Designing a nanobody against a Prevotellaceae sorting domain

The target is a secretion system C-terminal sorting domain-containing protein from Prevotellaceae, possibly just one domain of it. The site consists mostly of strands, where backbone polar groups lie among nonpolar and charged side chains. A binder must cover the nonpolar patches without crowding them, while supplying partners for polar groups that lose their water.

Target sequence: MRMPSATQVAADYEDRVVTVGISRYTGNVQVYVYDANGIVVGYTVSSISGSGTVTLDTSNLPQGDYTLCIILDNATYSGEFLI

Starting nanobody (VHH): QVQLQESGGGLVQAGGSLRLSCAVSGSIFNILLMDWYRQAPGKQRELVASLSNGGLIVYADSVKGRFTITRDNAKNTVYLQMNSLKPEDTAVYYCHAVQRSASGPGEYYDYWGQGTQVTVSS

This is the structural model for those sequences.
Amino acid sequence: MRMPSATQVAADYEDRVVTVGISRYTGNVQVYVYDANGIVVGYTVSSISGSGTVTLDTSNLPQGDYTLCIILDNATYSGEFLI
Amino acid sequence: QVQLQESGGGLVQAGGSLRLSCAVSGSIFNILLMDWYRQAPGKQRELVASLSNGGLIVYADSVKGRFTITRDNAKNTVYLQMNSLKPEDTAVYYCHAVQRSASGPGEYYDYWGQGTQVTVSS
Repeated sequence: MRMPSATQVAADYEDRVVTVGISRYTGNVQVYVYDANGIVVGYTVSSISGSGTVTLDTSNLPQGDYTLCIILDNATYSGEFLI
Repeated sequence: QVQLQESGGGLVQAGGSLRLSCAVSGSIFNILLMDWYRQAPGKQRELVASLSNGGLIVYADSVKGRFTITRDNAKNTVYLQMNSLKPEDTAVYYCHAVQRSASGPGEYYDYWGQGTQVTVSS
């Protein structure tokens, strides 16, 4: 079977944890969570070699609208979610 | 065991809109992820939008605010609504799915559609 060459990025929110899954990528990953006022309320950085996951605990954040931002060496992805 | 069939591509002027559809059929249990990718001539295939089973969506920064991925579970169809199209969006768009294998822990299957051409003229 031929493996896809493209970087795969997915995010999930469950049990007050944001999980970012990344495949076919080697490099740094920065993950930010911003509140509705644009203030950084969560941040983590990881190194990924081939594939991996990055998590952020949101248990201490109030209900509201948030923005998830995922920064790779050569691309940026983002999405909005509710807590 | 999963088949993906894209439709809705075509020629559109800059500023216009298109809606792509991806019909999903076959053994559709345990699909964890539905995505859209695109590939322009001479470029690598890149992720455009990703919709996880938990419903959290991420978009490439280049399309955020203009593109919207949605799912209609009753029709087993995933859509990509593309608004405010630019010539830079010209590409073959591919639907993609990741399914967890029933036969072993940590095993996954990837499925790709054949692609649908989107051409945005200036």

All structures here are computed, and each change in binding is a model's prediction, never a measurement. Numbering runs sequentially along each chain rather than by an antibody scheme. Residues belong to the binder unless marked as the target's. Each step is made on, and compared with, the current lead, initially the starting design.

Step 1. Q: V98, in CDR3, only grazes target Q8. How is predicted binding affected by V98I? A: Negatively, so the lead is unchanged. Isoleucine makes the same faint contact with target Q8, which leaves the decline unexplained.

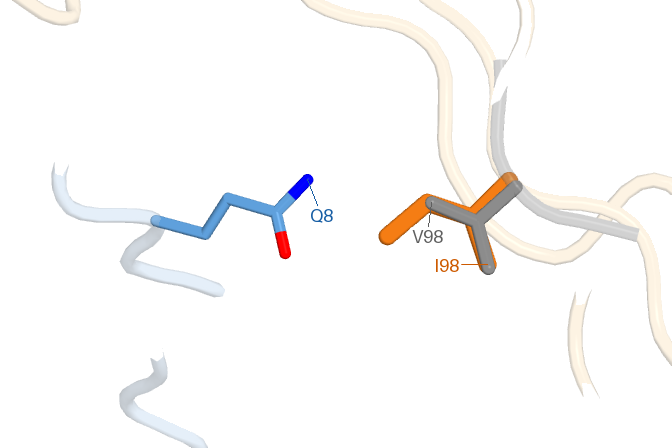
V98I beside target Q8, with the old side chain gray, the new one orange and target residues blue. In every panel, a dashed line is a polar contact in that particular model; a bond that most other predictions lack is treated as absent in the text.

Step 2. Q: S50, in CDR2, hydrogen-bonds to the backbone of target V9. In the computational model, does S50R tighten or loosen the complex? A: It loosens it greatly and is dropped. The model cannot place this variant with confidence. A long, charged arginine probably has no room where serine sits close against the strand.

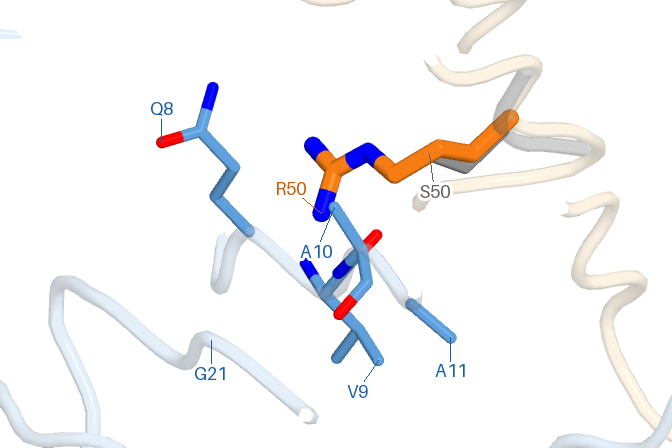
S50R laid onto the earlier pose, with target Q8, V9, A10, A11 and G21.

Step 3. Q: D35, in CDR1, brushes target Q8. Would you expect D35S to make a better or a worse binder? A: A far worse one in the prediction, with no reliable pose, so D35 stays. Such a slight contact does not explain this. The aspartate may help organize the binder's own surface.

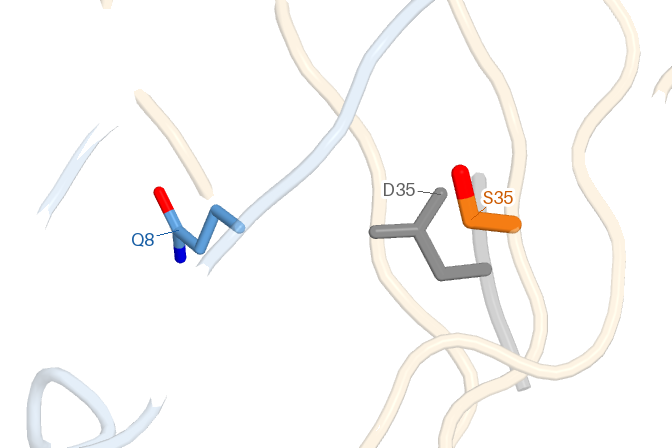
D35S near target Q8.

Step 4. Q: V58, in CDR2, rests against target S78. What does V58I do to predicted binding? A: It improves it, and this variant becomes the current lead. I58 keeps target S78 and also reaches target A11, so the extra carbon plausibly fills spare space. Its neighbors adjust: Y37 trades packing on target A6 for Q8, S52 meets target D12, and L56 reaches target L68. S50 and S52 lose their hydrogen bonds to the target backbone.

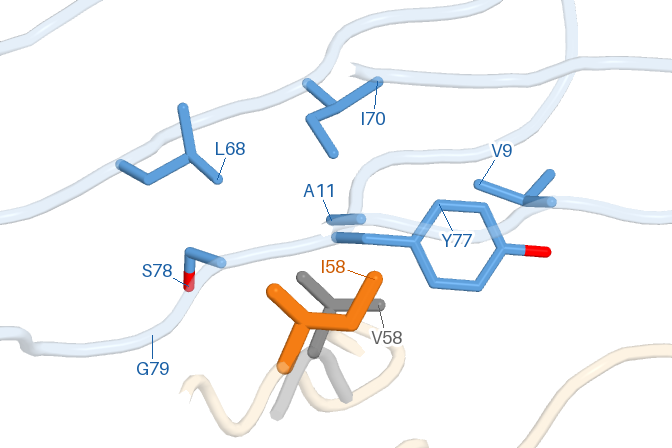
V58I among target V9, A11, L68, I70, Y77, S78 and G79.

Step 5. Q: L56, in CDR2, now lies against target A11, D12, Y13, L68 and F81. Does L56N tighten or loosen the modelled complex? A: It loosens it severely and is discarded. No dependable pose emerges. Asparagine is close to leucine in size, but its polar amide is probably ill suited to this largely nonpolar patch.

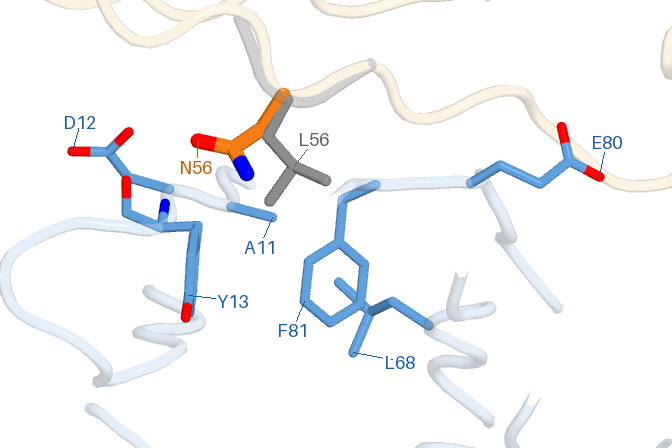
L56N laid onto the earlier pose, with target A11, D12, Y13, L68 and F81.

Step 6. Q: I58 contacts target A11 and S78. Is the I58L variant predicted to be a better or a worse binder? A: A worse one, so I58 stays. Leucine keeps both contacts and even adds target I70, so the contacts alone offer no explanation. These residues are isomers, which suggests that shape matters, perhaps isoleucine's branch next to the backbone.

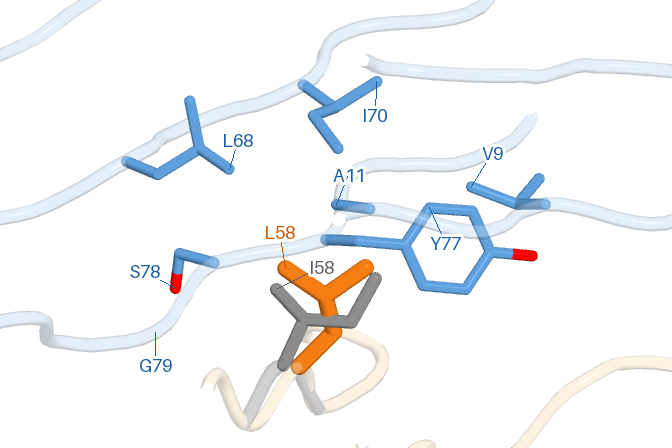
I58L with target V9, A11, I70 and S78.

Step 7. Q: L56 sits against target A11, D12, Y13, L68 and F81. How does predicted binding respond to L56I? A: Positively, and the current lead now carries V58I+L56I. I56 exchanges target L68 for G79, keeps the other contacts and forms a backbone-to-backbone hydrogen bond with target A11. Y37 returns from target Q8 to A6, and Y37 and S50 regain hydrogen bonds to the backbone of target T7 and V9, respectively. S52 lets go of target D12. Isoleucine favors an extended backbone, which may help CDR2 align with the target strand.

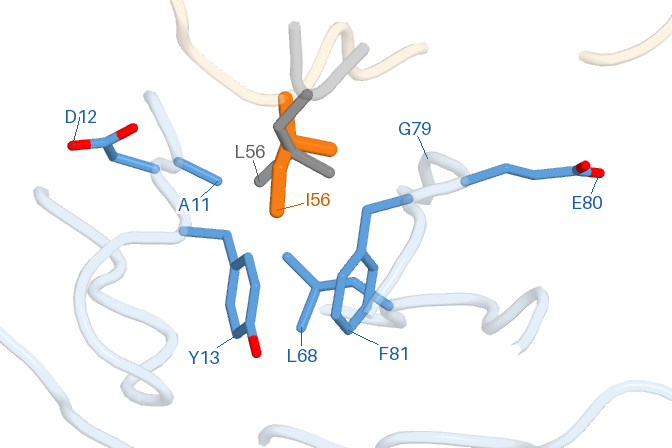
L56I among target A11, D12, Y13, L68, G79 and F81.

Step 8. Q: I56 bonds to the backbone of target A11 and nestles among target A11, D12, Y13, G79 and F81. In the model, does I56Y tighten or loosen the complex? A: It loosens it drastically and is set aside. The variant finds no convincing pose. The aromatic ring is likely too bulky for a space that suits leucine and isoleucine.

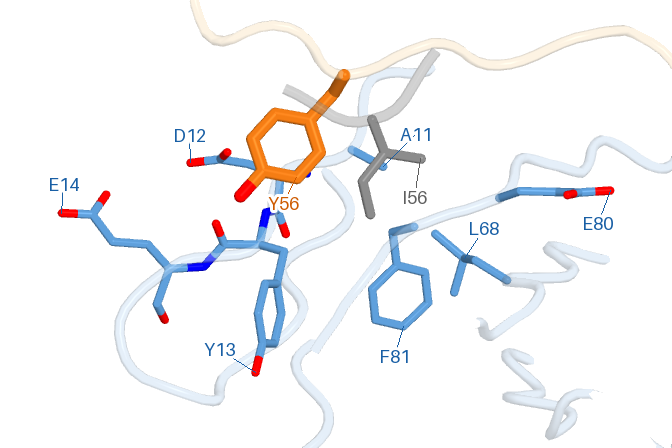
I56Y laid onto the earlier pose, with target A11, D12, Y13, E14 and F81.

Step 9. Q: A102, in CDR3, has no consistent contact with the target. Does A102S give a better or a worse predicted binder? A: Neither; it stays comparable and is not adopted. Serine also makes no lasting contact, so its hydroxyl presumably faces water.

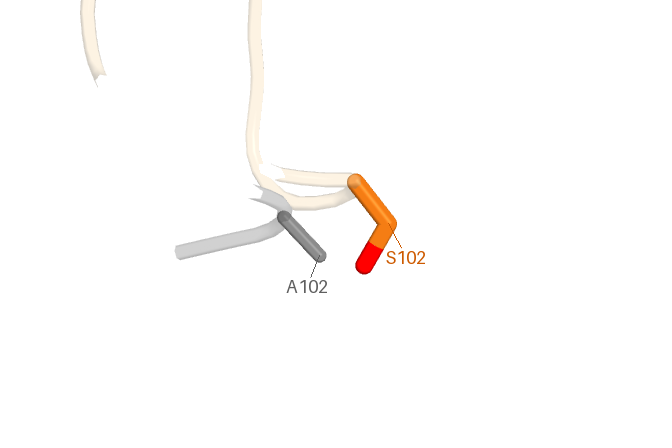
A102S, with no target residue close enough to be drawn.

Step 10. Q: G54, in CDR2, only skims target D12. How is predicted binding affected by G54D? A: It isn't, really, and the lead keeps G54. The aspartate lightly brushes target D12 and Y13. It is probably too exposed to water for the like charges to matter much.

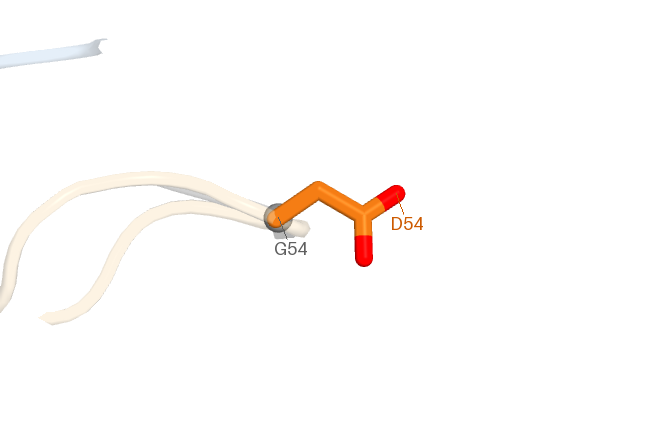
G54D, with no target residue near enough to appear.

Step 11. Q: G55, in CDR2, has faint contact with target A11 and D12. Does G55Q tighten or loosen the computed complex? A: Neither; it is about as tight as before, and G55 remains. Q55 hydrogen-bonds through its backbone to target D12 and also bonds to the backbone of target L82. However, I56 loses its backbone bond with target A11, so gain and loss may cancel.

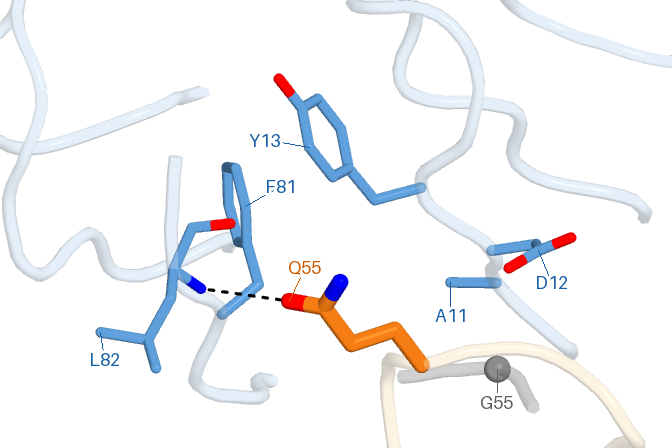
G55Q with target A11, D12, Y13, F81 and L82.

Step 12. Q: I56 covers target A11, D12, Y13, G79 and F81, and bonds to the A11 backbone. Should we expect a better or a worse binder from I56A? A: A much worse one, the model says, so I56 stays. Alanine touches only target D12 and Y13, and the backbone bond is gone. A methyl group seems too small to fill the patch and hold the strands together.

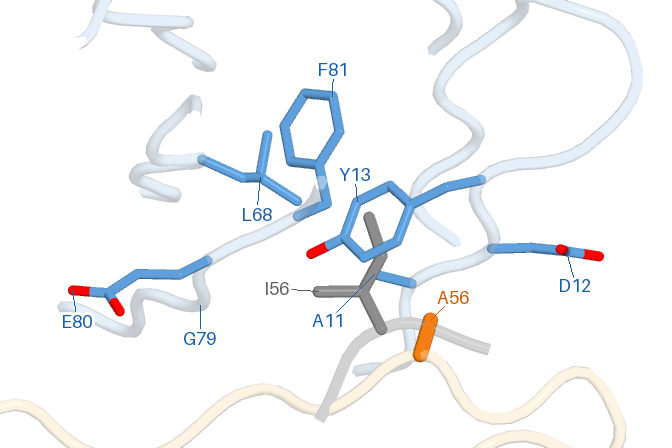
I56A among target A11, D12, Y13, G79 and F81.

Step 13. Q: D110, in CDR3, forms a salt bridge with target R24. What happens to predicted binding with D110H? A: It weakens, and the mutation is dropped. Histidine merely grazes target Q8. Having no negative charge, it presumably cannot replace aspartate as the arginine's partner.

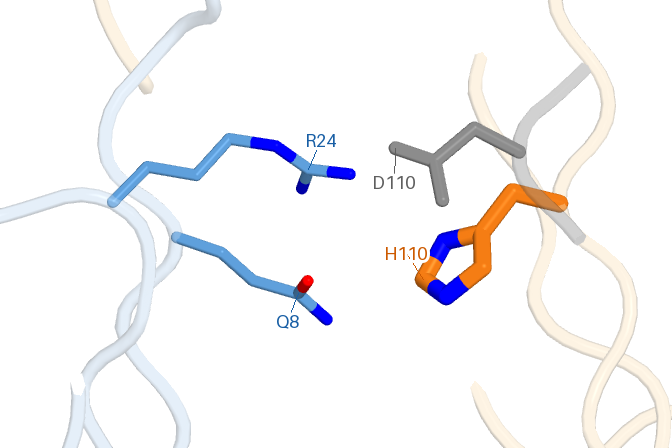
D110H with target Q8 and R24.

Step 14. Q: D110 pairs its carboxylate with target R24. In the model, does D110Q tighten or loosen the complex? A: It loosens it substantially, so D110 stays. Glutamine has only glancing contact with target Q8 and R24. A neutral amide can accept hydrogen bonds, but that appears to be a poor substitute for the charge.

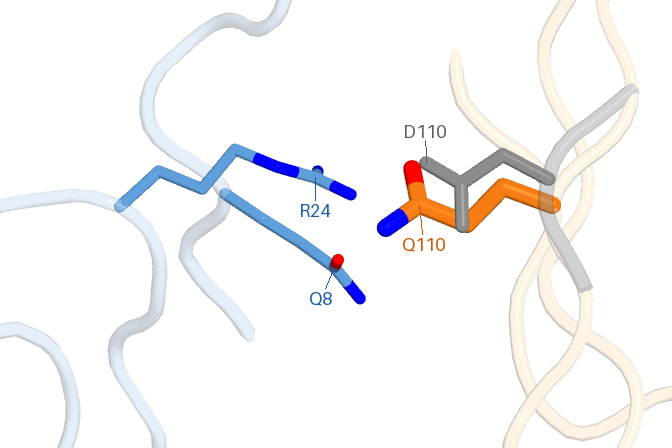
D110Q with target Q8 and R24.

Step 15. Q: L33, in CDR1, leans on target Q8 and A10. Does L33G make the binder better or worse in the prediction? A: Neither; it stays comparable, and the lead keeps L33. Glycine has no steady contact with the target, which suggests that the leucine's packing contributes little.

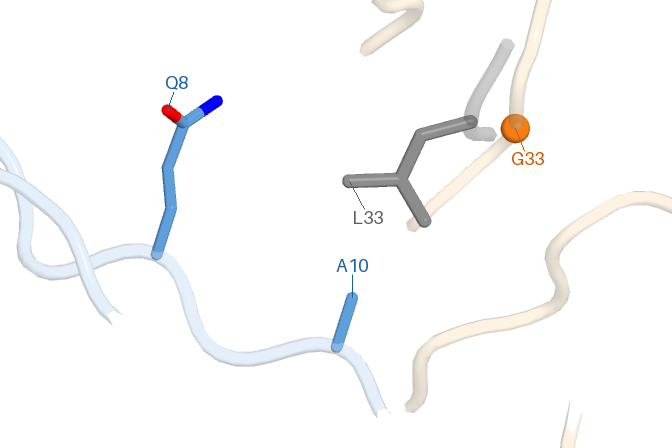
L33G beside target Q8 and A10.

Step 16. Q: Y59, in CDR2, makes a backbone-to-backbone hydrogen bond with target S78. How is predicted binding affected by Y59W? A: Very negatively, and Y59 is retained. The backbone bond survives, but framework K64 no longer packs against target S78. The larger ring may disturb this neighbor, although that small change hardly explains so large a fall.

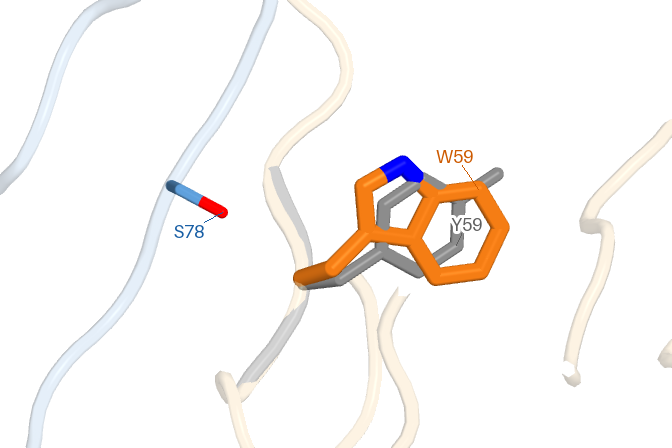
Y59W beside target S78.

Step 17. Q: In the current lead, I58 rests on target V9 and S78. Does I58Y tighten or loosen the modelled complex? A: It loosens it sharply and is not kept. The model settles on no trustworthy pose. Tyrosine probably overfills a space where even leucine does less well than isoleucine.

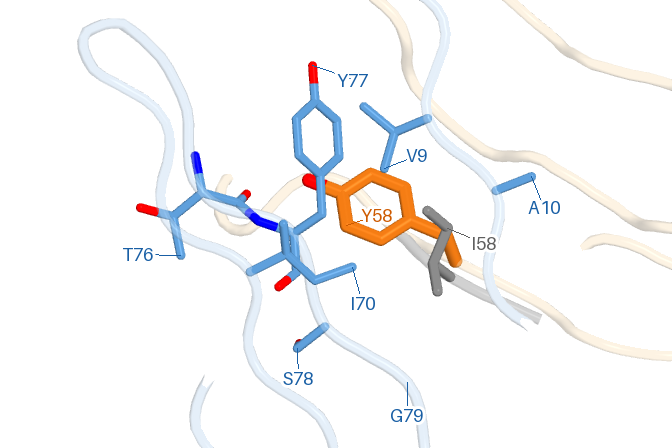
I58Y laid onto the earlier pose, with target V9, A10, I70, T76, Y77, S78 and G79.

Step 18. Q: D110 is the salt-bridge partner of target R24. Is a better or a worse binder predicted with D110S? A: A worse one, so the lead stands. Serine makes no steady target contact. All three replacements give up the negative charge, the likely common cause, though the contacts do not show why glutamine costs the most.

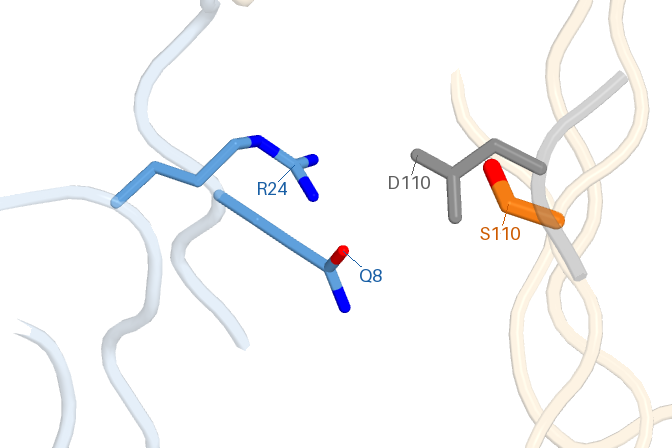
D110S with target Q8 and R24.

The best design overall carries V58I+L56I. It is predicted to bind far better than the starting nanobody, and the model is confident in its interface.

Final sequence: QVQLQESGGGLVQAGGSLRLSCAVSGSIFNILLMDWYRQAPGKQRELVASLSNGGIIIYADSVKGRFTITRDNAKNTVYLQMNSLKPEDTAVYYCHAVQRSASGPGEYYDYWGQGTQVTVSS

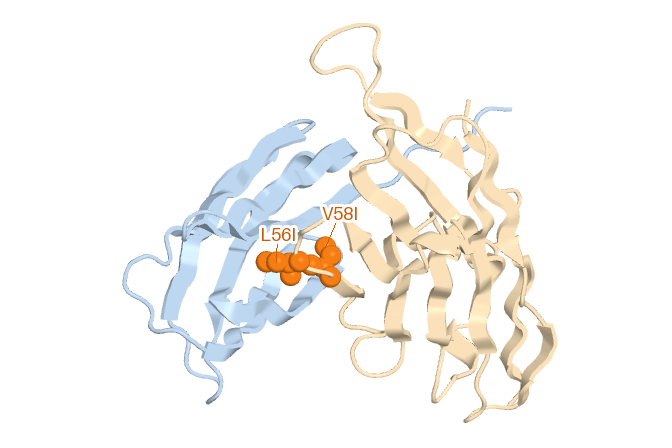
The whole final complex, with the target pale blue, the binder pale orange and the changed side chains, I56 and I58, as orange spheres.

What does this target want from a binder? The predictions favor close-fitting, branched aliphatic side chains in CDR2. Isoleucine does best among the residues tried at 56, against target A11, Y13 and F81, and at 58, against target V9 and S78. They also favor a negative charge at 110 facing target R24, a small hydrogen-bonding serine at 50, and keeping D35 and Y59.

Hydrogen bonds to the target backbone run along the modelled interface, from Y37, S50, I56, Y59 and D61 to target T7, V9, A11, S78 and T76, respectively. Framework residues, untested here, supply further packing: R45, Y94 and W112 on target M3, L47 and A60 on target Y77, and K64 on target S78. Positions 33, 54, 55 and 102 tolerate the one change tried at each, without gain.

The predictions advise against tyrosine at 56 or 58, a small or polar residue at 56, leucine at 58, extra bulk at 50, 59 or 98, and losing the aspartate at 35 or 110.